Substitutions in a nanobody against CutA

The target is the divalent-cation tolerance protein CutA from Paracoccaceae: MTDDSPIALKVACPDTDIARTIASAAVGAGLAACGNIIPGVESVFQWQGKVERESEVLLWLTTRTSCLDRLVPLIRKHHPYDLPAITWSITGAEPETADWIKQTTR

The starting nanobody, numbered sequentially like the target, is: EVQLVESGGGLVQAGGSLRLSCAASGFTISNSHVYWYRQAPGKEREWVAAILRDGTTIYADSVKGRFTISRDNSKNTVYLQMNSLKPEDTAVYYCNVREAVGPRSSASYWGQGTQVTVSS

Predicted complex (target, then binder):
């Protein structure tokens, strides 16, 4: 509970409109410091025994560990998929960036 | 046949109110997330409000306290009540319905849009 590391969270979205909706909700609630929306993604994945391909938009959210319990449910609520791919990594951050993340989230 | 029809747009003076409707046919709107978006000339489409399939309502900061989204399942219709309208609310408003059709797939339906013009 005392370790509150910077988090890079990734979620695949069907298009820019959903990615923008999720990013706006997460930042507006103070659960992410920012969101980067990356269009032009081709996703390749297994579904029902076949390899599928889809055009998607990748949303990267900058947050911290203590926000995850609230951020993930918010993403799922806004996300139209039944099983959105939501993954994250613990990251380093230079000190002023880490301070900014802490100051802009809660 | 799946159709979404928005209605209720028009010209209104600043401070006024309008109620937009998004009527669905060919599917049950209560099983879907419903989003309202708007697009002003020369700008990108922006999210305004959503009502999720569990009934949760969510608003963009720019409209909180002024707009209310609701759903009437008996009429298969979602409404956007817009109060205290400002000139910056002028836009074409679009209803977007999304239904999960697989783990990483959703059907997306858009209406034709309805024009809202707020004069000063």

All structures and binding effects described here come from computer prediction, not from experiments.

We begin by changing binder alanine 100 to asparagine, in CDR3, where the alanine only grazes the target's Pro80 and Asp82. This mutant is predicted to bind about as well as the starting design, which remains our reference. Asn100 hydrogen-bonds to Asp82, but binder Pro103 loses its backbone bond to that residue, so the changes may cancel.

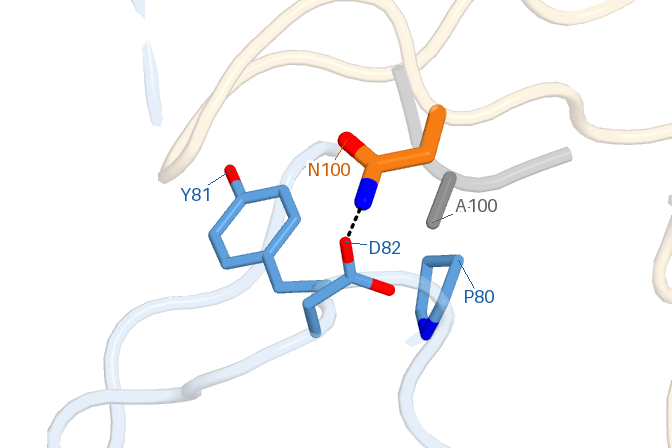
Alanine 100 to asparagine beside target Pro80, Tyr81 and Asp82, with the old side chain gray, the new one orange and target residues blue. These views use one predicted model apiece and draw its polar contacts as dashes; the description keeps to bonds found in a majority of the models.

Next is binder arginine 98 to methionine. This CDR3 arginine forms a salt bridge with target Asp15 and lies against Ile18 and Pro80. The substitution appears, in prediction, to impair binding. No reliable pose emerges, but methionine offers greasy length without charge, suggesting that the salt bridge matters.

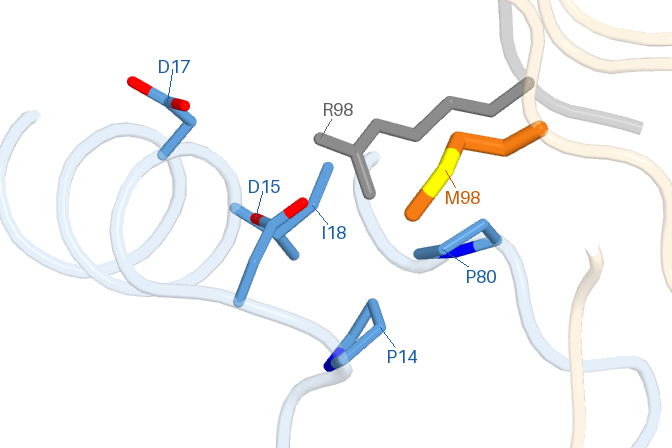
Arginine 98 to methionine near target Asp15, Ile18 and Pro80.

Now take binder serine 105 to glycine, where the CDR3 serine just brushes target Tyr81. Our model estimates essentially unchanged binding, and the reference stays. Glycine skims Pro80 and Tyr81, while binder Ser106 gains contact with Tyr81. The serine side chain probably contributes little.

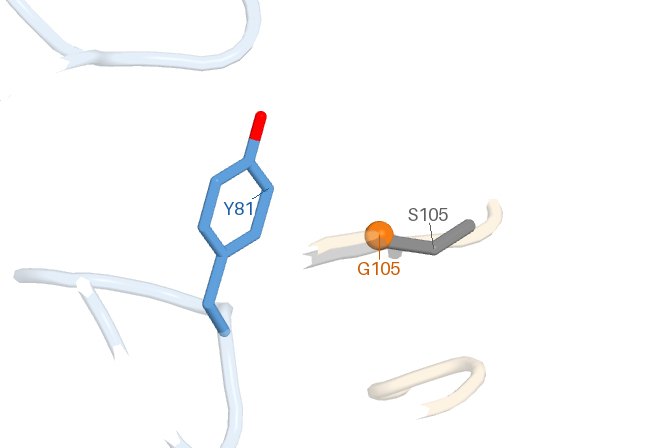
Serine 105 to glycine beside target Tyr81.

In CDR1, we change binder tyrosine 35 to arginine. The tyrosine rests on target Ile18 and Thr21 and hydrogen-bonds to the backbone of His78. With arginine, the prediction is that the binder may well hold less avidly. Its placement is uncertain, though a flexible, charged chain plausibly suits this partly nonpolar patch less than a ring does.

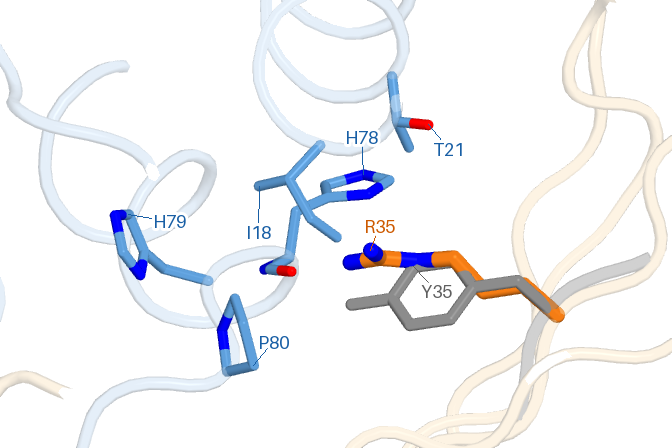
Tyrosine 35 to arginine, laid onto the earlier design's pose, near target Ile18, Thr21 and His78.

Back in CDR3 comes binder serine 106 to alanine, at a position that sits against target Pro80. The binder bearing alanine is predicted to stick better and becomes the reference. Ala106 contacts both Pro80 and Tyr81, whose rings likely prefer a methyl group to a hydroxyl. Elsewhere, binder Thr56 engages target Lys77, while binder Tyr35 and Tyr37 lose hydrogen bonds and binder Trp47 leaves target His78.

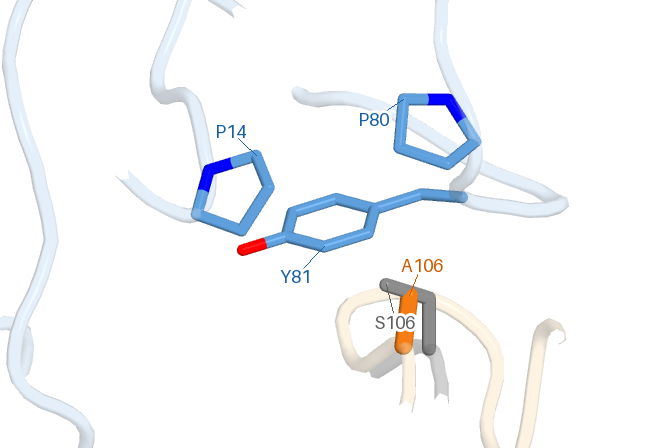
Serine 106 to alanine near target Pro14, Pro80 and Tyr81.

We turn to binder histidine 33 to asparagine. This CDR1 histidine hydrogen-bonds to the backbone of target Lys77 and His79 and leans on Pro80. The substitution appears to weaken predicted binding severely, leaving no dependable pose. Asparagine can also form hydrogen bonds, so the ring's reach and packing may be what is missing.

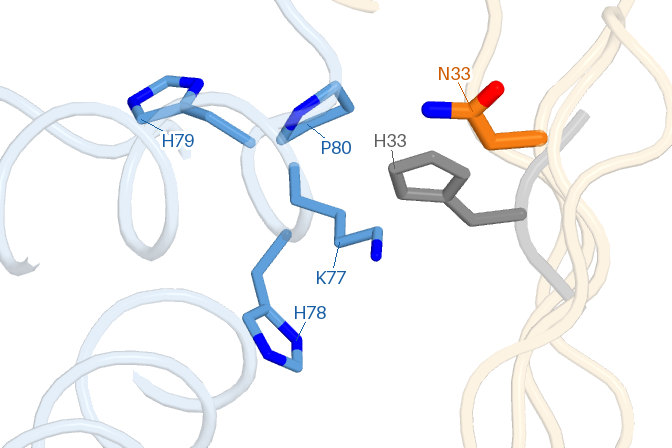
Histidine 33 to asparagine beside target Lys77, His78, His79 and Pro80.

Consider binder proline 103 to isoleucine. The proline nestles against target Trp47 and Leu83, and its backbone pairs with those of Asp82 and Leu83. Our model estimates a large loss of binding and cannot place the mutant confidently. Isoleucine is also nonpolar, so greasiness alone seems insufficient.

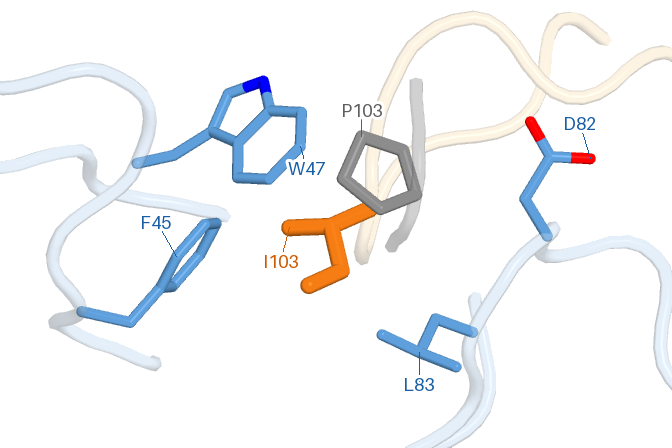
Proline 103 to isoleucine near target Phe45, Trp47, Asp82 and Leu83.

Against the same target residues, we try binder proline 103 to asparagine. This mutant may well bind less avidly than the reference, according to the prediction. Asn103 keeps the packing and backbone bond with Leu83 but loses Trp47 and Asp82. Added contacts from binder Tyr35 and Arg104 apparently do not compensate.

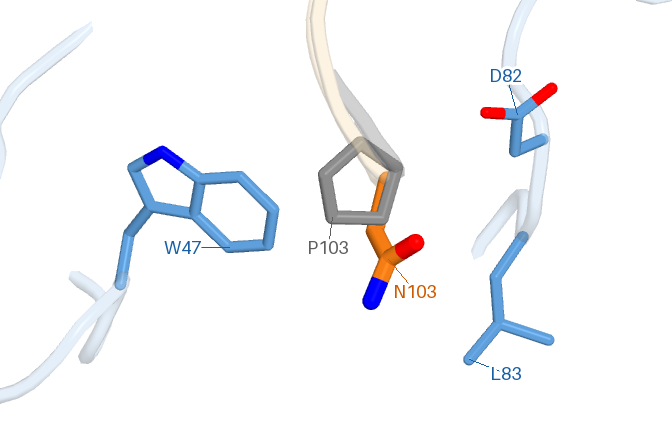
Proline 103 to asparagine near target Trp47, Asp82 and Leu83.

Then comes binder proline 103 to valine, again facing target Trp47, Asp82 and Leu83. The binder bearing valine is predicted to stick far worse, without a trustworthy pose. All three replacements lack the ring that restrains the backbone, which probably shapes this loop to fit. Valine and isoleucine, both branched close to the backbone, may disturb that shape most.

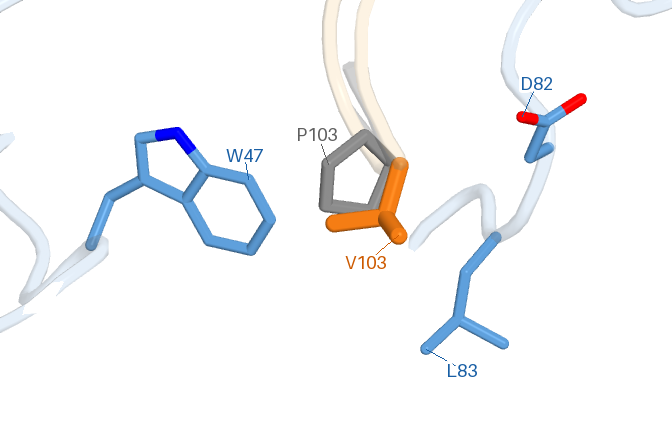
Proline 103 to valine near target Trp47, Asp82 and Leu83.

We return to the light touch on target Tyr81 with binder serine 105 to arginine. This substitution appears to improve computed binding, and it joins Ala106 in the reference. Arg105 forms salt bridges with target Glu52 and Glu54. Its long, positive side chain likely exploits an acidic patch that serine cannot reach.

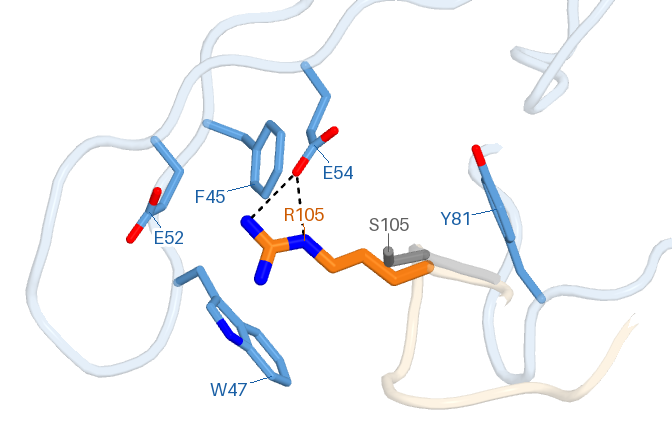
Serine 105 to arginine near target Glu52, Glu54 and Tyr81.

In CDR2, we change binder threonine 56 to serine. The threonine both hydrogen-bonds to target Lys77 and packs against it. Our model estimates diminished binding. Serine keeps the bond but loses the packing, and binder His33 slips off Pro80. Despite polar contacts gained elsewhere, threonine's methyl group seems to be missed.

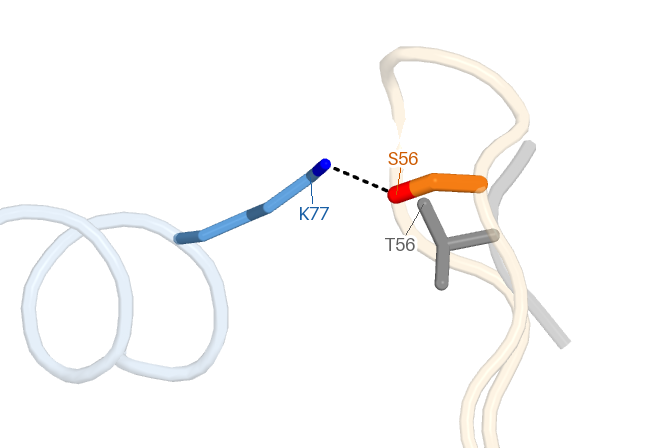
Threonine 56 to serine beside target Lys77.

With Arg105 now in place, we take binder alanine 106 to serine, a reversal at the contact with target Pro80 and Tyr81. The binder may well hold far less avidly, the model predicts. Ser106 keeps only Tyr81, and binder Leu52 and Thr56 lose packing on His78 and Lys77, respectively. Binder Tyr35 and Tyr37 regain their hydrogen bonds, yet the nonpolar fit apparently counts for more.

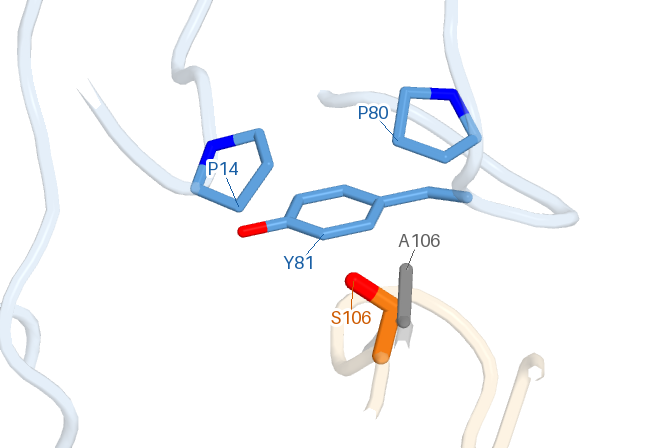
Alanine 106 to serine near target Pro14, Pro80 and Tyr81.

Next is binder leucine 52 to phenylalanine, where the CDR2 leucine lies against target Lys77 and His78. The binder bearing phenylalanine is predicted to stick worse than the reference. It touches the same two residues, and polar contacts appear elsewhere, so the contacts do not explain the loss.

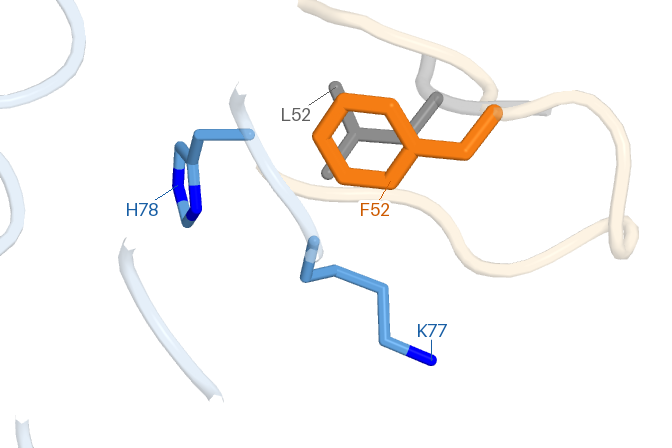
Leucine 52 to phenylalanine beside target Lys77 and His78.

Now we change binder arginine 105 to glycine, at the salt bridges to target Glu52 and Glu54. The substitution appears to reduce predicted binding sharply. Glycine merely grazes Tyr81, and both bridges vanish. Since glycine earlier matched serine, the loss probably reflects the missing arginine rather than any special problem with glycine.

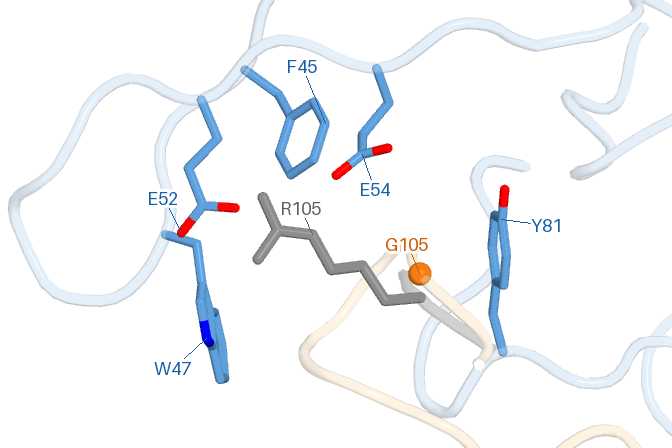
Arginine 105 to glycine near target Glu52, Glu54 and Tyr81.

Consider binder alanine 50 to asparagine, at a CDR2 position with no persistent target contact. Our model estimates stronger binding, so this mutant becomes the reference. Asn50 makes no lasting contact either. It might support the neighboring loop, but the contacts offer no explanation.

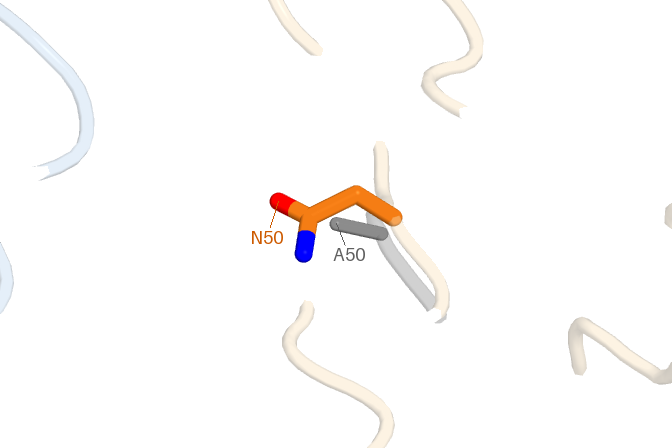
Alanine 50 to asparagine, with no target residue close enough to be drawn.

On this background we repeat binder leucine 52 to phenylalanine, with the leucine still against target Lys77 and His78. By prediction, this mutant may well bind less avidly. Phe52 keeps both contacts, but binder Thr56 and Ile58 lose their packing on those residues, and binder His33 loses its bond to His79. The bulkier ring may displace its neighbors, although these losses were absent in the earlier attempt.

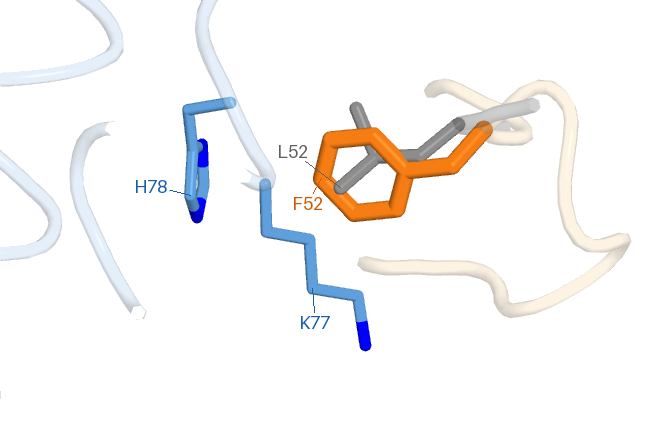
Leucine 52 to phenylalanine beside target Lys77 and His78.

The best design overall carries Asn50, Arg105 and Ala106. It is predicted to bind far better than the starting nanobody, with moderate confidence in the interface. Its sequence is: EVQLVESGGGLVQAGGSLRLSCAASGFTISNSHVYWYRQAPGKEREWVANILRDGTTIYADSVKGRFTISRDNSKNTVYLQMNSLKPEDTAVYYCNVREAVGPRRAASYWGQGTQVTVSS

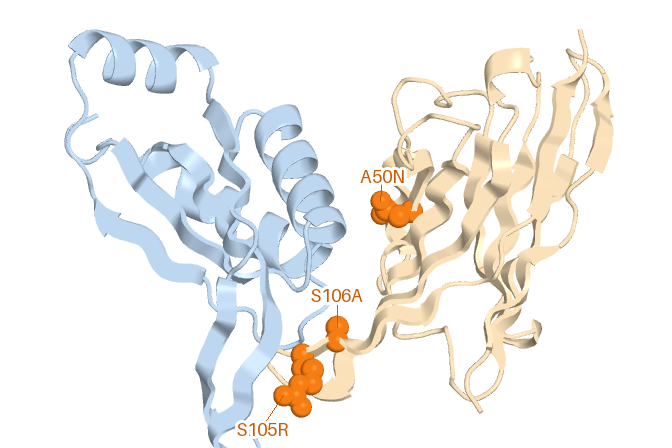
The final complex, with the target pale blue, the binder pale orange and the side chains that differ from the start as orange spheres.

So what does CutA want from a binder? The predictions favor close packing along the target's stretch from Lys77 to Leu83. On the binder, that means histidine at 33 for backbone hydrogen bonds, leucine at 52 and threonine at 56 against Lys77, nonpolar alanine at 106 against Pro80 and Tyr81, and proline at 103 against Trp47 and Leu83. They also favor positive charge facing the target's acids, with Arg98 at Asp15 and Arg105 at Glu52 and Glu54, along with binder Tyr35 over Ile18 and Thr21. Asparagine is preferred to alanine at binder position 50, for reasons that remain unclear.

The predictions argue against replacing binder Pro103, especially with valine or isoleucine, and against trimming His33 or Thr56. They likewise disfavor removing the charge at 98 or 105, or introducing arginine at 35, phenylalanine at 52 or serine at 106. An extra hydrogen bond alone, as at position 100, need not improve predicted binding.